# Substitutions in a nanobody directed at Hsp20

The target is the molecular chaperone Hsp20, or a domain of it: MIRELGRSLGNTVMETVGRAASRVQERRPLPVDLLESEDAFLAVFDAPGATSSDVQVRFDDDAVEVRIDRFRDFYEGFEMLVPGRGLSLDGRVSLPEDAAVDPDEADATLRRNGTLEVRIPKDGDESEMHVEAESTDIEDIEESTETTEDTDAPEA

The starting nanobody, numbered sequentially like the target: QVQLVESGGGLVQAGGSLKVSCAASGRINSRWIIAWFRQAPGKEREFVSGITSGNLKFYADSVKGRFTISRDNTKNTVSLQMDSLKPEDTAVYYCAADGNSPWLSTGPEAYDYWGQGTQVTVSS

Co-folded model of the target and the binder:
Amino acid sequence: MIRELGRSLGNTVMETVGRAASRVQERRPLPVDLLESEDAFLAVFDAPGATSSDVQVRFDDDAVEVRIDRFRDFYEGFEMLVPGRGLSLDGRVSLPEDAAVDPDEADATLRRNGTLEVRIPKDGDESEMHVEAESTDIEDIEESTETTEDTDAPEA
Amino acid sequence: QVQLVESGGGLVQAGGSLKVSCAASGRINSRWIIAWFRQAPGKEREFVSGITSGNLKFYADSVKGRFTISRDNTKNTVSLQMDSLKPEDTAVYYCAADGNSPWLSTGPEAYDYWGQGTQVTVSS
């Protein structure tokens, strides 16, 4: 009977699909939201299945970088058929090019809801002589692409 | 050849505060990453907080908002101010150092040097 061969091939196919899926997840950067308030930027990364022992973080070159090296739990009496979860994940987000920040006061926290939060305070405002203190998230789109052009007319 | 010495532990009532300090000596450069871990009896060592040479601070969710890590590069000292202490914060607190990576890691295996620990006990 060749049913054992068919079952073995089916298991091999499932394992192969699982490994392909896990590699896709590992190659795509972790999703991240970047938020801005009057006094800080906040980066919120997806950190699925990470524990507090699995995370690496740094702030470098005006960007927040995150790595997650997680492990599969051992489930006694079970066998892995589809190893579909990526184990080595990473993410990165750059601050807006004009951002004036105080990285010395930045902090990071891995929340129990599975997000990694990195808060980067803004610098003091002493260099904003021409700032009208108006800034919106729409302005962030413009800020990233807009050249304030010509000059230092920051928009809110 | 780096030595780490913790100090400042003790007994405190719930809701109270303590400050623990980690003094580093030997050939430690300004690019070292320092982290605090803790270990309660019968439990594994867990990450509490860490600080990079660039002063990025990382906090475990269980201590965020209650603990504050700070660094004094002139004294090669890292301190952990612990406020609003709870009985579950009772543990031996260890400082650890890594000079080989710009990444702040929450995993204890990333750290080459460890102090002997200081006991913090929070009574109900």

All structures and effects are computed, not measured: each outcome comes from comparing predicted interfaces.

## Phe58→Arg/Leu104→Phe

In the binder's CDR2, Phe58 lies against a largely nonpolar patch of target strand residues: Val55, Val57, Ala108, Thr109, Leu110 and Leu116. Leu104, in CDR3, pairs its backbone with target Val57. Should both substitutions be made, predicted recognition of the target will deteriorate sharply.

The mutant has no reliable binding pose. A charge in the nonpolar patch is a plausible cause, though the bulkier Phe104 may contribute. The starting design remains the current lead.

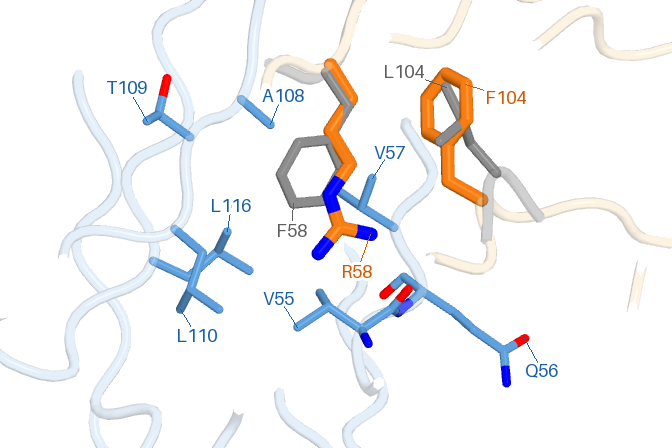
Phe58→Arg/Leu104→Phe overlaid on the earlier pose near target Val55, Val57 and Leu110, with old side chains gray, new ones orange and target residues blue. The close-ups each come from a single predicted structure, whose polar contacts are dashed; the text follows the consensus of the predictions, so the two can differ.

## Asn55→Ser/Tyr59→Pro/Pro102→Glu

In CDR2, Asn55 hydrogen-bonds to the backbone of target Asp104, while Tyr59 touches target Asp107 and pairs its backbone with target Ala108. Pro102, in CDR3, grazes target Arg58. The computed effect of this combination on binding is strongly unfavorable.

Glu102 gains a salt bridge to target Arg58, but Ser55 and Pro59 lose their predecessors' hydrogen bonds, and neighboring contacts lapse. Proline has no backbone NH, so disrupted strand pairing may outweigh the new charge pair.

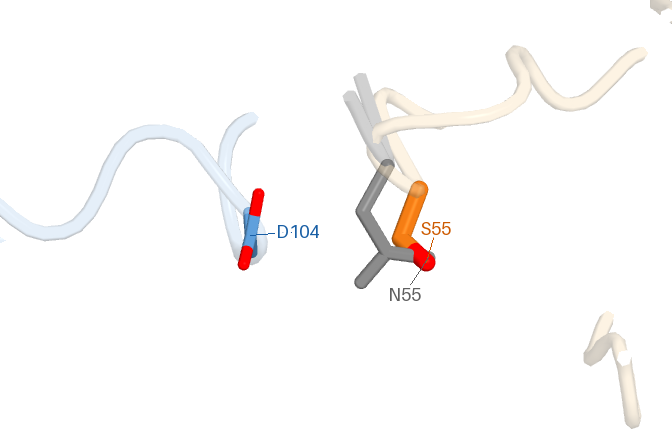
Asn55→Ser beside target Asp104.

## Phe58→Trp/Tyr59→Phe/Ser105→Asp

Binder Phe58 covers the nonpolar patch, Tyr59 pairs with target Ala108, and Ser105 in CDR3 brushes target Val55 and Gln56. Against the target, these substitutions make for a much worse binder in the prediction.

No dependable pose emerges. Tryptophan may be too large for the patch, or Asp105 may be repelled by nearby target Asp54. Neither can be separated from the loss of the tyrosine hydroxyl.

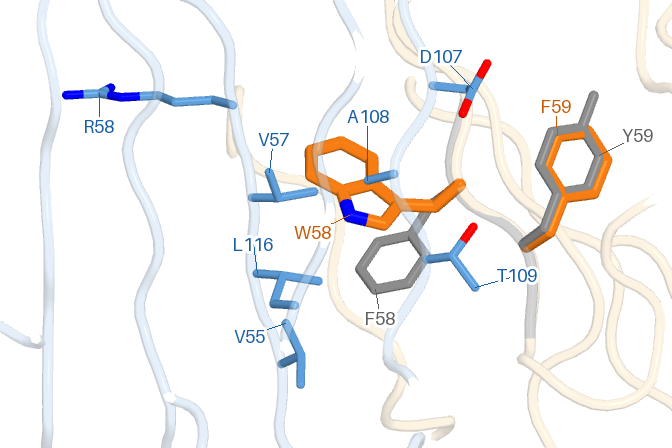
Phe58→Trp/Tyr59→Phe overlaid on the earlier pose near target Val57, Asp107 and Ala108.

## Pro102→Ile/Ser105→Asp/Thr106→Val

Binder Pro102 and Ser105 touch the target only lightly. Thr106, also in CDR3, pairs its backbone with target Val55 and hydrogen-bonds to the backbone of target Ser52, Asp54 and Val55. Should all three be replaced, recognition is expected to deteriorate greatly.

Again the placement is uncertain. Asp105 recurs from the previous mutant, which makes it a suspect, but this loop also loses a rigid proline and the threonine hydroxyl.

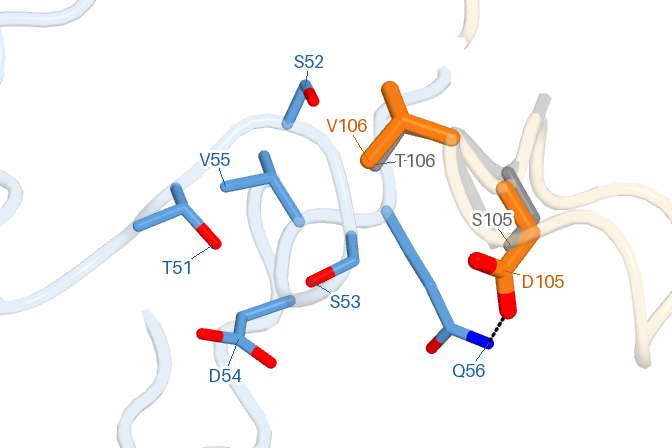
Thr106→Val and Ser105→Asp beside target residues Thr51 through Gln56.

## Phe58→Leu/Thr106→Tyr

Binder Phe58 rests on the patch around target Val57 and Ala108, and Thr106 sits against target Ser52, Ser53 and Val55. This pair is evaluated for its effect on binding, and the predicted call is strongly unfavorable.

The mutant cannot be placed with confidence. Tyrosine may not fit where the compact threonine sits, although the smaller residue at 58 is not tested separately.

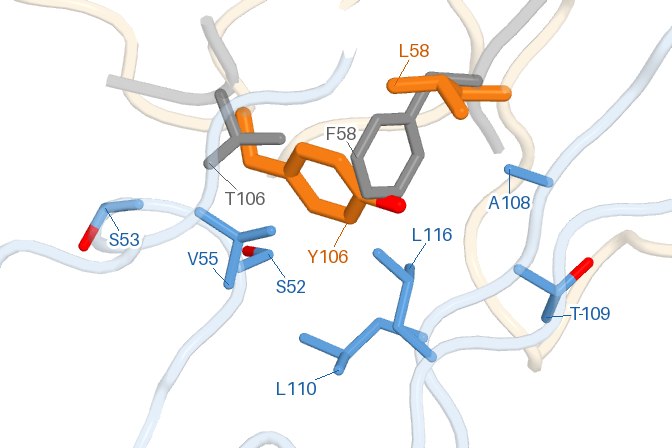
Thr106→Tyr and Phe58→Leu near target Ser53, Val55, Ala108 and Leu110.

## Lys57→Arg/Trp103→Phe

Lys57, in CDR2, pairs its backbone with target Ala106 and Ala108, bonds to the backbone of target Asp104 and touches target Asp107. Trp103, in CDR3, spans target Gln56, Val57, Arg58, Glu65, Val66 and Arg67. These substitutions make for a better predicted binder, which becomes the current lead.

Arg57 preserves the lysine's contacts. Phe103 keeps all of the tryptophan's except target Val66, while binder Asn55 loses its hydrogen bond. A smaller ring may sit more comfortably between the target's arginines, but the contacts reveal no clear source for the gain.

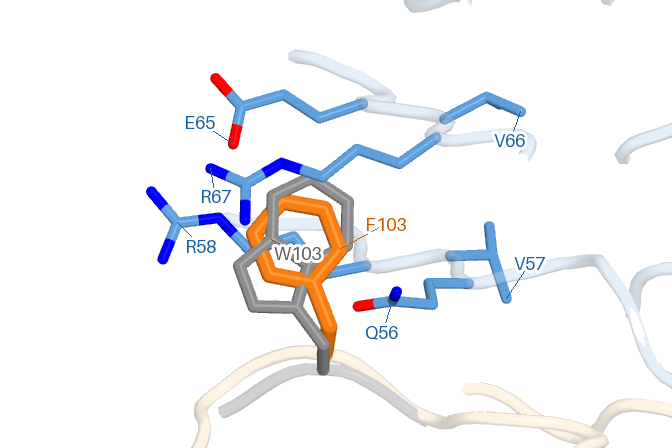
Trp103→Phe against target Gln56, Arg58, Glu65 and Arg67.

## Gly54→Phe/Phe103→Ile

Gly54, in CDR2, just reaches target Pro103 and Asp104. Binder Phe103 lies across the strand surface bearing target Arg58 and Arg67. Should these substitutions be made, modelled recognition will deteriorate markedly.

No trustworthy pose results. Branched isoleucine may cover this surface less well than a flat ring, and replacing glycine could also strain CDR2.

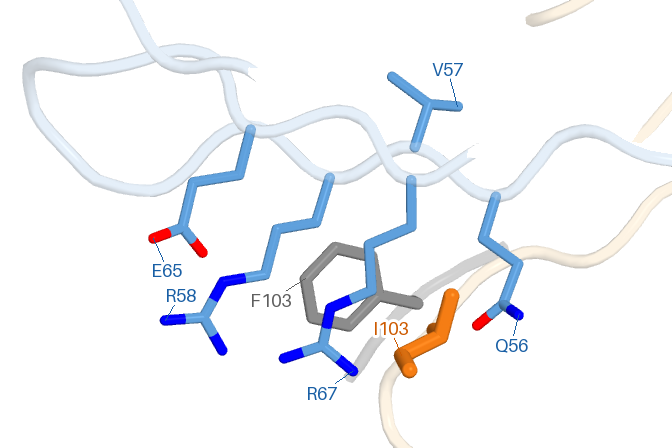
Phe103→Ile overlaid on the earlier pose near target Arg58, Glu65 and Arg67.

## Tyr59→Phe/Phe103→His/Leu104→Met

Binder Tyr59 and Leu104 pair their backbones with target Ala108 and Val57, respectively, and Phe103 covers target Gln56 through Arg58. The predicted call on this mutant is strongly unfavorable.

Its binding geometry is unresolved. Histidine keeps a ring but is smaller and more polar, so it may pack less well. Phe59 also appears in an earlier mutant that fares badly, leaving the cause open.

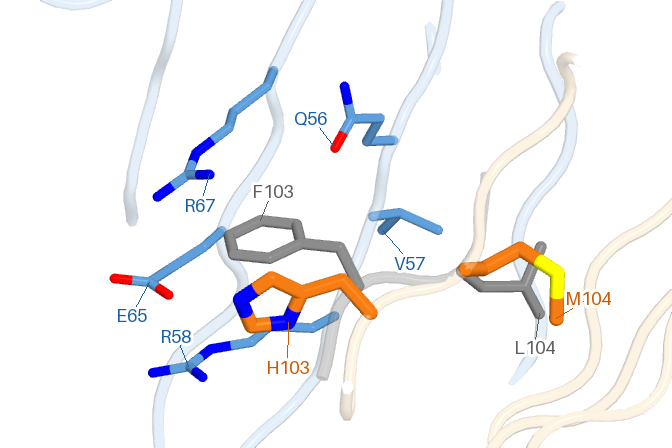
Phe103→His/Leu104→Met overlaid on the earlier pose near target Gln56, Val57 and Arg58.

## Phe58→Leu/Leu104→Ile

In the current lead, Phe58 touches target Val55, Val57, Ala108, Leu110 and Leu116, while Leu104 pairs with target Val57. Against the target, this pair makes for a better binder in the model, and it is carried forward.

Leu58 contacts target Val57, Ala108 and Thr109, and Ile104 retains the backbone pairing. Binder Tyr59 and framework Asp61 gain backbone hydrogen bonds to target Leu110, although binder Thr106 loses its bonds to target Ser52 and Asp54. The smaller leucine may let the strands pair further, and β-branched isoleucine may favor an extended backbone. This result also casts suspicion on Tyr106 in the earlier Leu58 mutant.

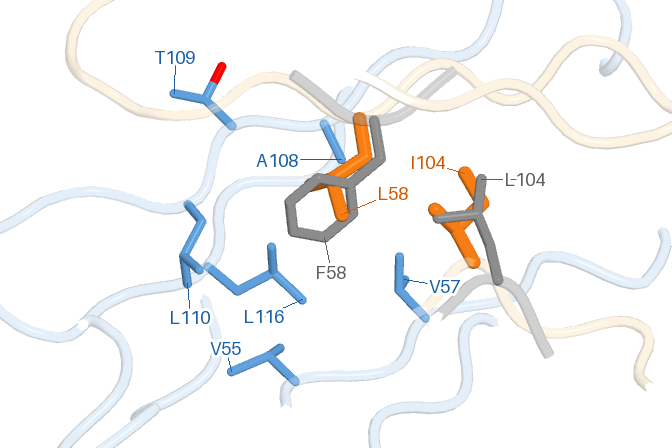
Phe58→Leu/Leu104→Ile near target Val57, Ala108, Thr109 and Leu110.

## Asn55→Ala/Arg57→Asn/Glu109→Asn

Binder Asn55 touches target Asp104, and Arg57 bonds to that residue's backbone while pairing with target Ala106 and Ala108. Glu109, in CDR3, has no lasting contact. Should the three be substituted, predicted recognition will deteriorate severely.

Asn57 keeps the pairing and bonds to target Asp107 instead of Asp104. Ala55 makes only glancing contacts, and Asn109 no steady ones. Removing a positive charge beside this acidic stretch of the target is a likely cost, though not an isolated one.

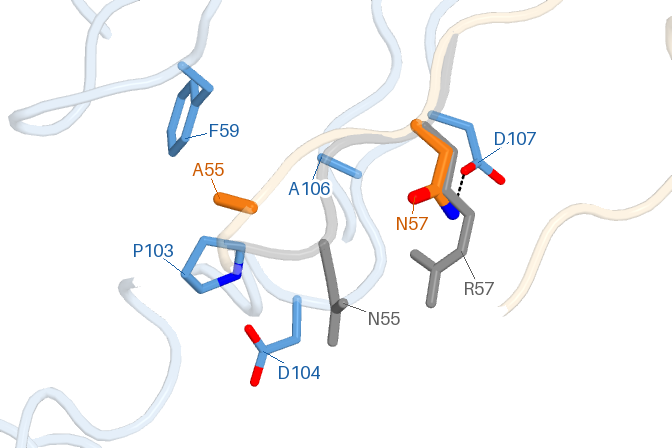
Arg57→Asn and Asn55→Ala near target Asp104, Ala106 and Asp107, with the old binder overlaid on the new pose.

## Ser30→Pro/Thr52→Tyr/Ile104→Leu

Neither Ser30 in CDR1 nor Thr52 in CDR2 consistently touches the target, whereas binder Ile104 pairs with target Val57. Evaluated for its computed effect on binding, the combination is strongly unfavorable.

Leu104 keeps the pairing, and Pro30 and Tyr52 stay off the interface. Binder Leu56 loses contact with target Asp107, which hardly explains so large a decline. Altered loop shape is one possibility.

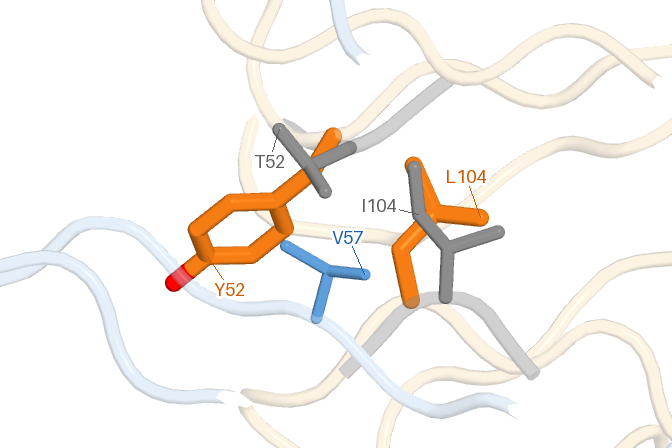
Ile104→Leu and Thr52→Tyr, shown with target Val57.

## Ile34→Val/Thr106→Val

Ile34, in CDR1, has no persistent target contact. Binder Thr106 now concentrates its packing and hydrogen bonds on target Val55. These substitutions make for an essentially unchanged binder in the prediction, so the current lead stands.

Val106 keeps the backbone pairing and touches target Asp54 and Val55, while Val34 remains off the interface. Valine resembles threonine in shape, and the hydroxyl appears dispensable in this background.

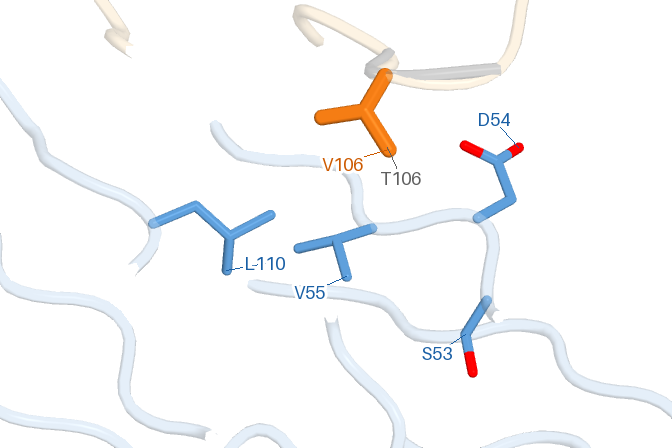
Thr106→Val near target Asp54, Val55 and Leu110, with the old binder overlaid on the new pose.

## Pro102→Ser/Phe103→Arg

Binder Pro102 rests against target Arg58, and Phe103 spans target Gln56, Val57, Arg58, Glu65 and Arg67. Should both be replaced, recognition is predicted to deteriorate greatly.

Ser102 hydrogen-bonds to target Arg58. Arg103 forms a salt bridge with target Glu65, but it also comes close to the like charge of target Arg58 and loses contact with target Arg67. Repulsion and a looser loop probably outweigh the new polar bonds.

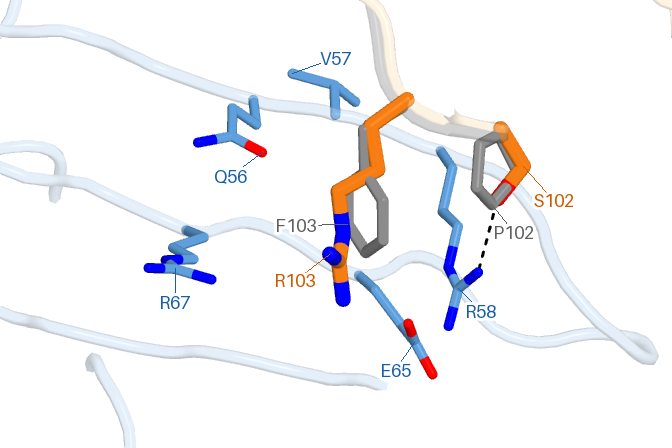
Phe103→Arg/Pro102→Ser near target Arg58, Glu65 and Arg67.

## Phe103→Pro/Gly107→Pro

Binder Phe103 supplies broad contact around target Arg58, and the backbone of Gly107 in CDR3 hydrogen-bonds to target Asp54. The modelled call on this pair is strongly unfavorable.

No credible pose is found. The prolines remove the aromatic ring and backbone NH groups, and they probably distort the segment that pairs with the target.

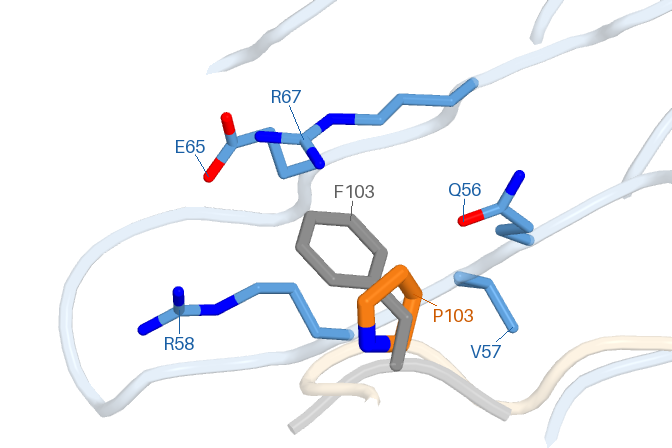
Phe103→Pro overlaid on the earlier pose near target Gln56, Arg58 and Arg67.

## Gly54→Arg/Leu56→Met/Gly107→Tyr

Binder Gly54 skims target Pro103 and Asp104, and Leu56 in CDR2 contacts target Val57, Arg58, Ala106 and Asp107. Binder Gly107 bonds to target Asp54. Together the substitutions make for about the same predicted binder and are not retained.

Arg54 stays peripheral, Met56 reaches target Phe59 and Val118, and Tyr107 trades the hydrogen bond for contact with target Ser53, Asp54 and Phe71. Gains and losses may cancel. Neither glycine appears indispensable.

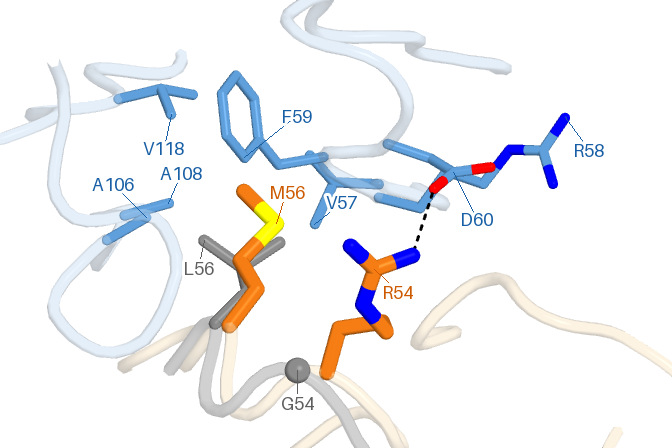
Leu56→Met and Gly54→Arg near target Val57, Phe59, Ala106 and Val118.

## Arg31→Lys/Thr52→Asp/Thr106→Val

Arg31 in CDR1 and Thr52 in CDR2 make no regular contact, while binder Thr106 packs and bonds with target Val55. Should these substitutions be made, predicted recognition will improve, and the mutant becomes the current lead.

Val106 keeps the backbone pairing and touches target Asp54, Val55 and Leu110, while binder Arg57 loses its bond to target Asp104. The added nonpolar contact may help. However, Val106 gives no gain when paired with Val34, so Lys31 or Asp52 may act indirectly despite lying off the interface.

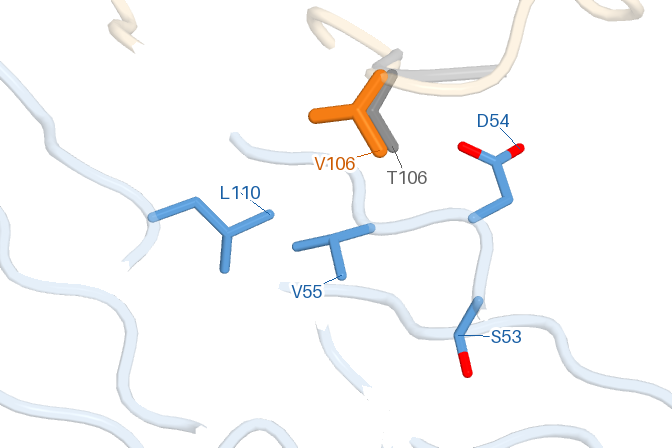
Thr106→Val near target Asp54, Val55 and Leu110.

## What the predictions favor

The best design carries Arg31→Lys/Thr52→Asp/Lys57→Arg/Phe58→Leu/Trp103→Phe/Leu104→Ile/Thr106→Val. It has a confidently modelled interface and is predicted to be a far better binder than the start.

Its sequence is: QVQLVESGGGLVQAGGSLKVSCAASGRINSKWIIAWFRQAPGKEREFVSGIDSGNLRLYADSVKGRFTISRDNTKNTVSLQMDSLKPEDTAVYYCAADGNSPFISVGPEAYDYWGQGTQVTVSS

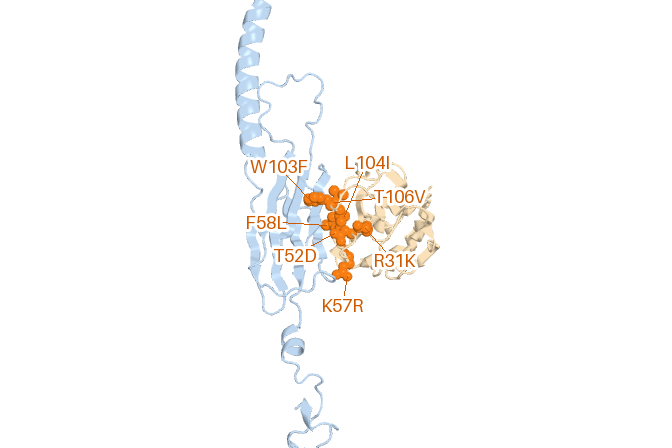
The final complex, with the target pale blue, the binder pale orange and side chains that differ from the start as orange spheres.

The predictions favor backbone pairing along two target strands. Binder Arg57, Tyr59 and Asp61 pair with target Ala106, Ala108 and Leu110, while binder Ile104 and Val106 pair with target Val57 and Val55.

Compact nonpolar side chains suit this arrangement: leucine at binder positions 56 and 58, isoleucine at 104, and valine or threonine at 106. Binder position 103 favors phenylalanine, lying across target Arg58 and Arg67 beside binder Pro102. Complementary charges complete the interface, with binder Arg57 forming salt bridges to target Glu105 and Asp107, and binder Asp61 to target Arg111. Binder Asn55 and Lys64 add hydrogen bonds to target Asp104 and Thr109.

Because substitutions are tested in groups, the cautions are provisional. The predictions disfavor binder variants with proline at 59, 103 or 107, arginine or tryptophan at 58, a short neutral residue at 57, isoleucine, histidine or arginine at 103, aspartate at 105, or tyrosine at 106. A new salt bridge does not appear to compensate for disturbed pairing or packing.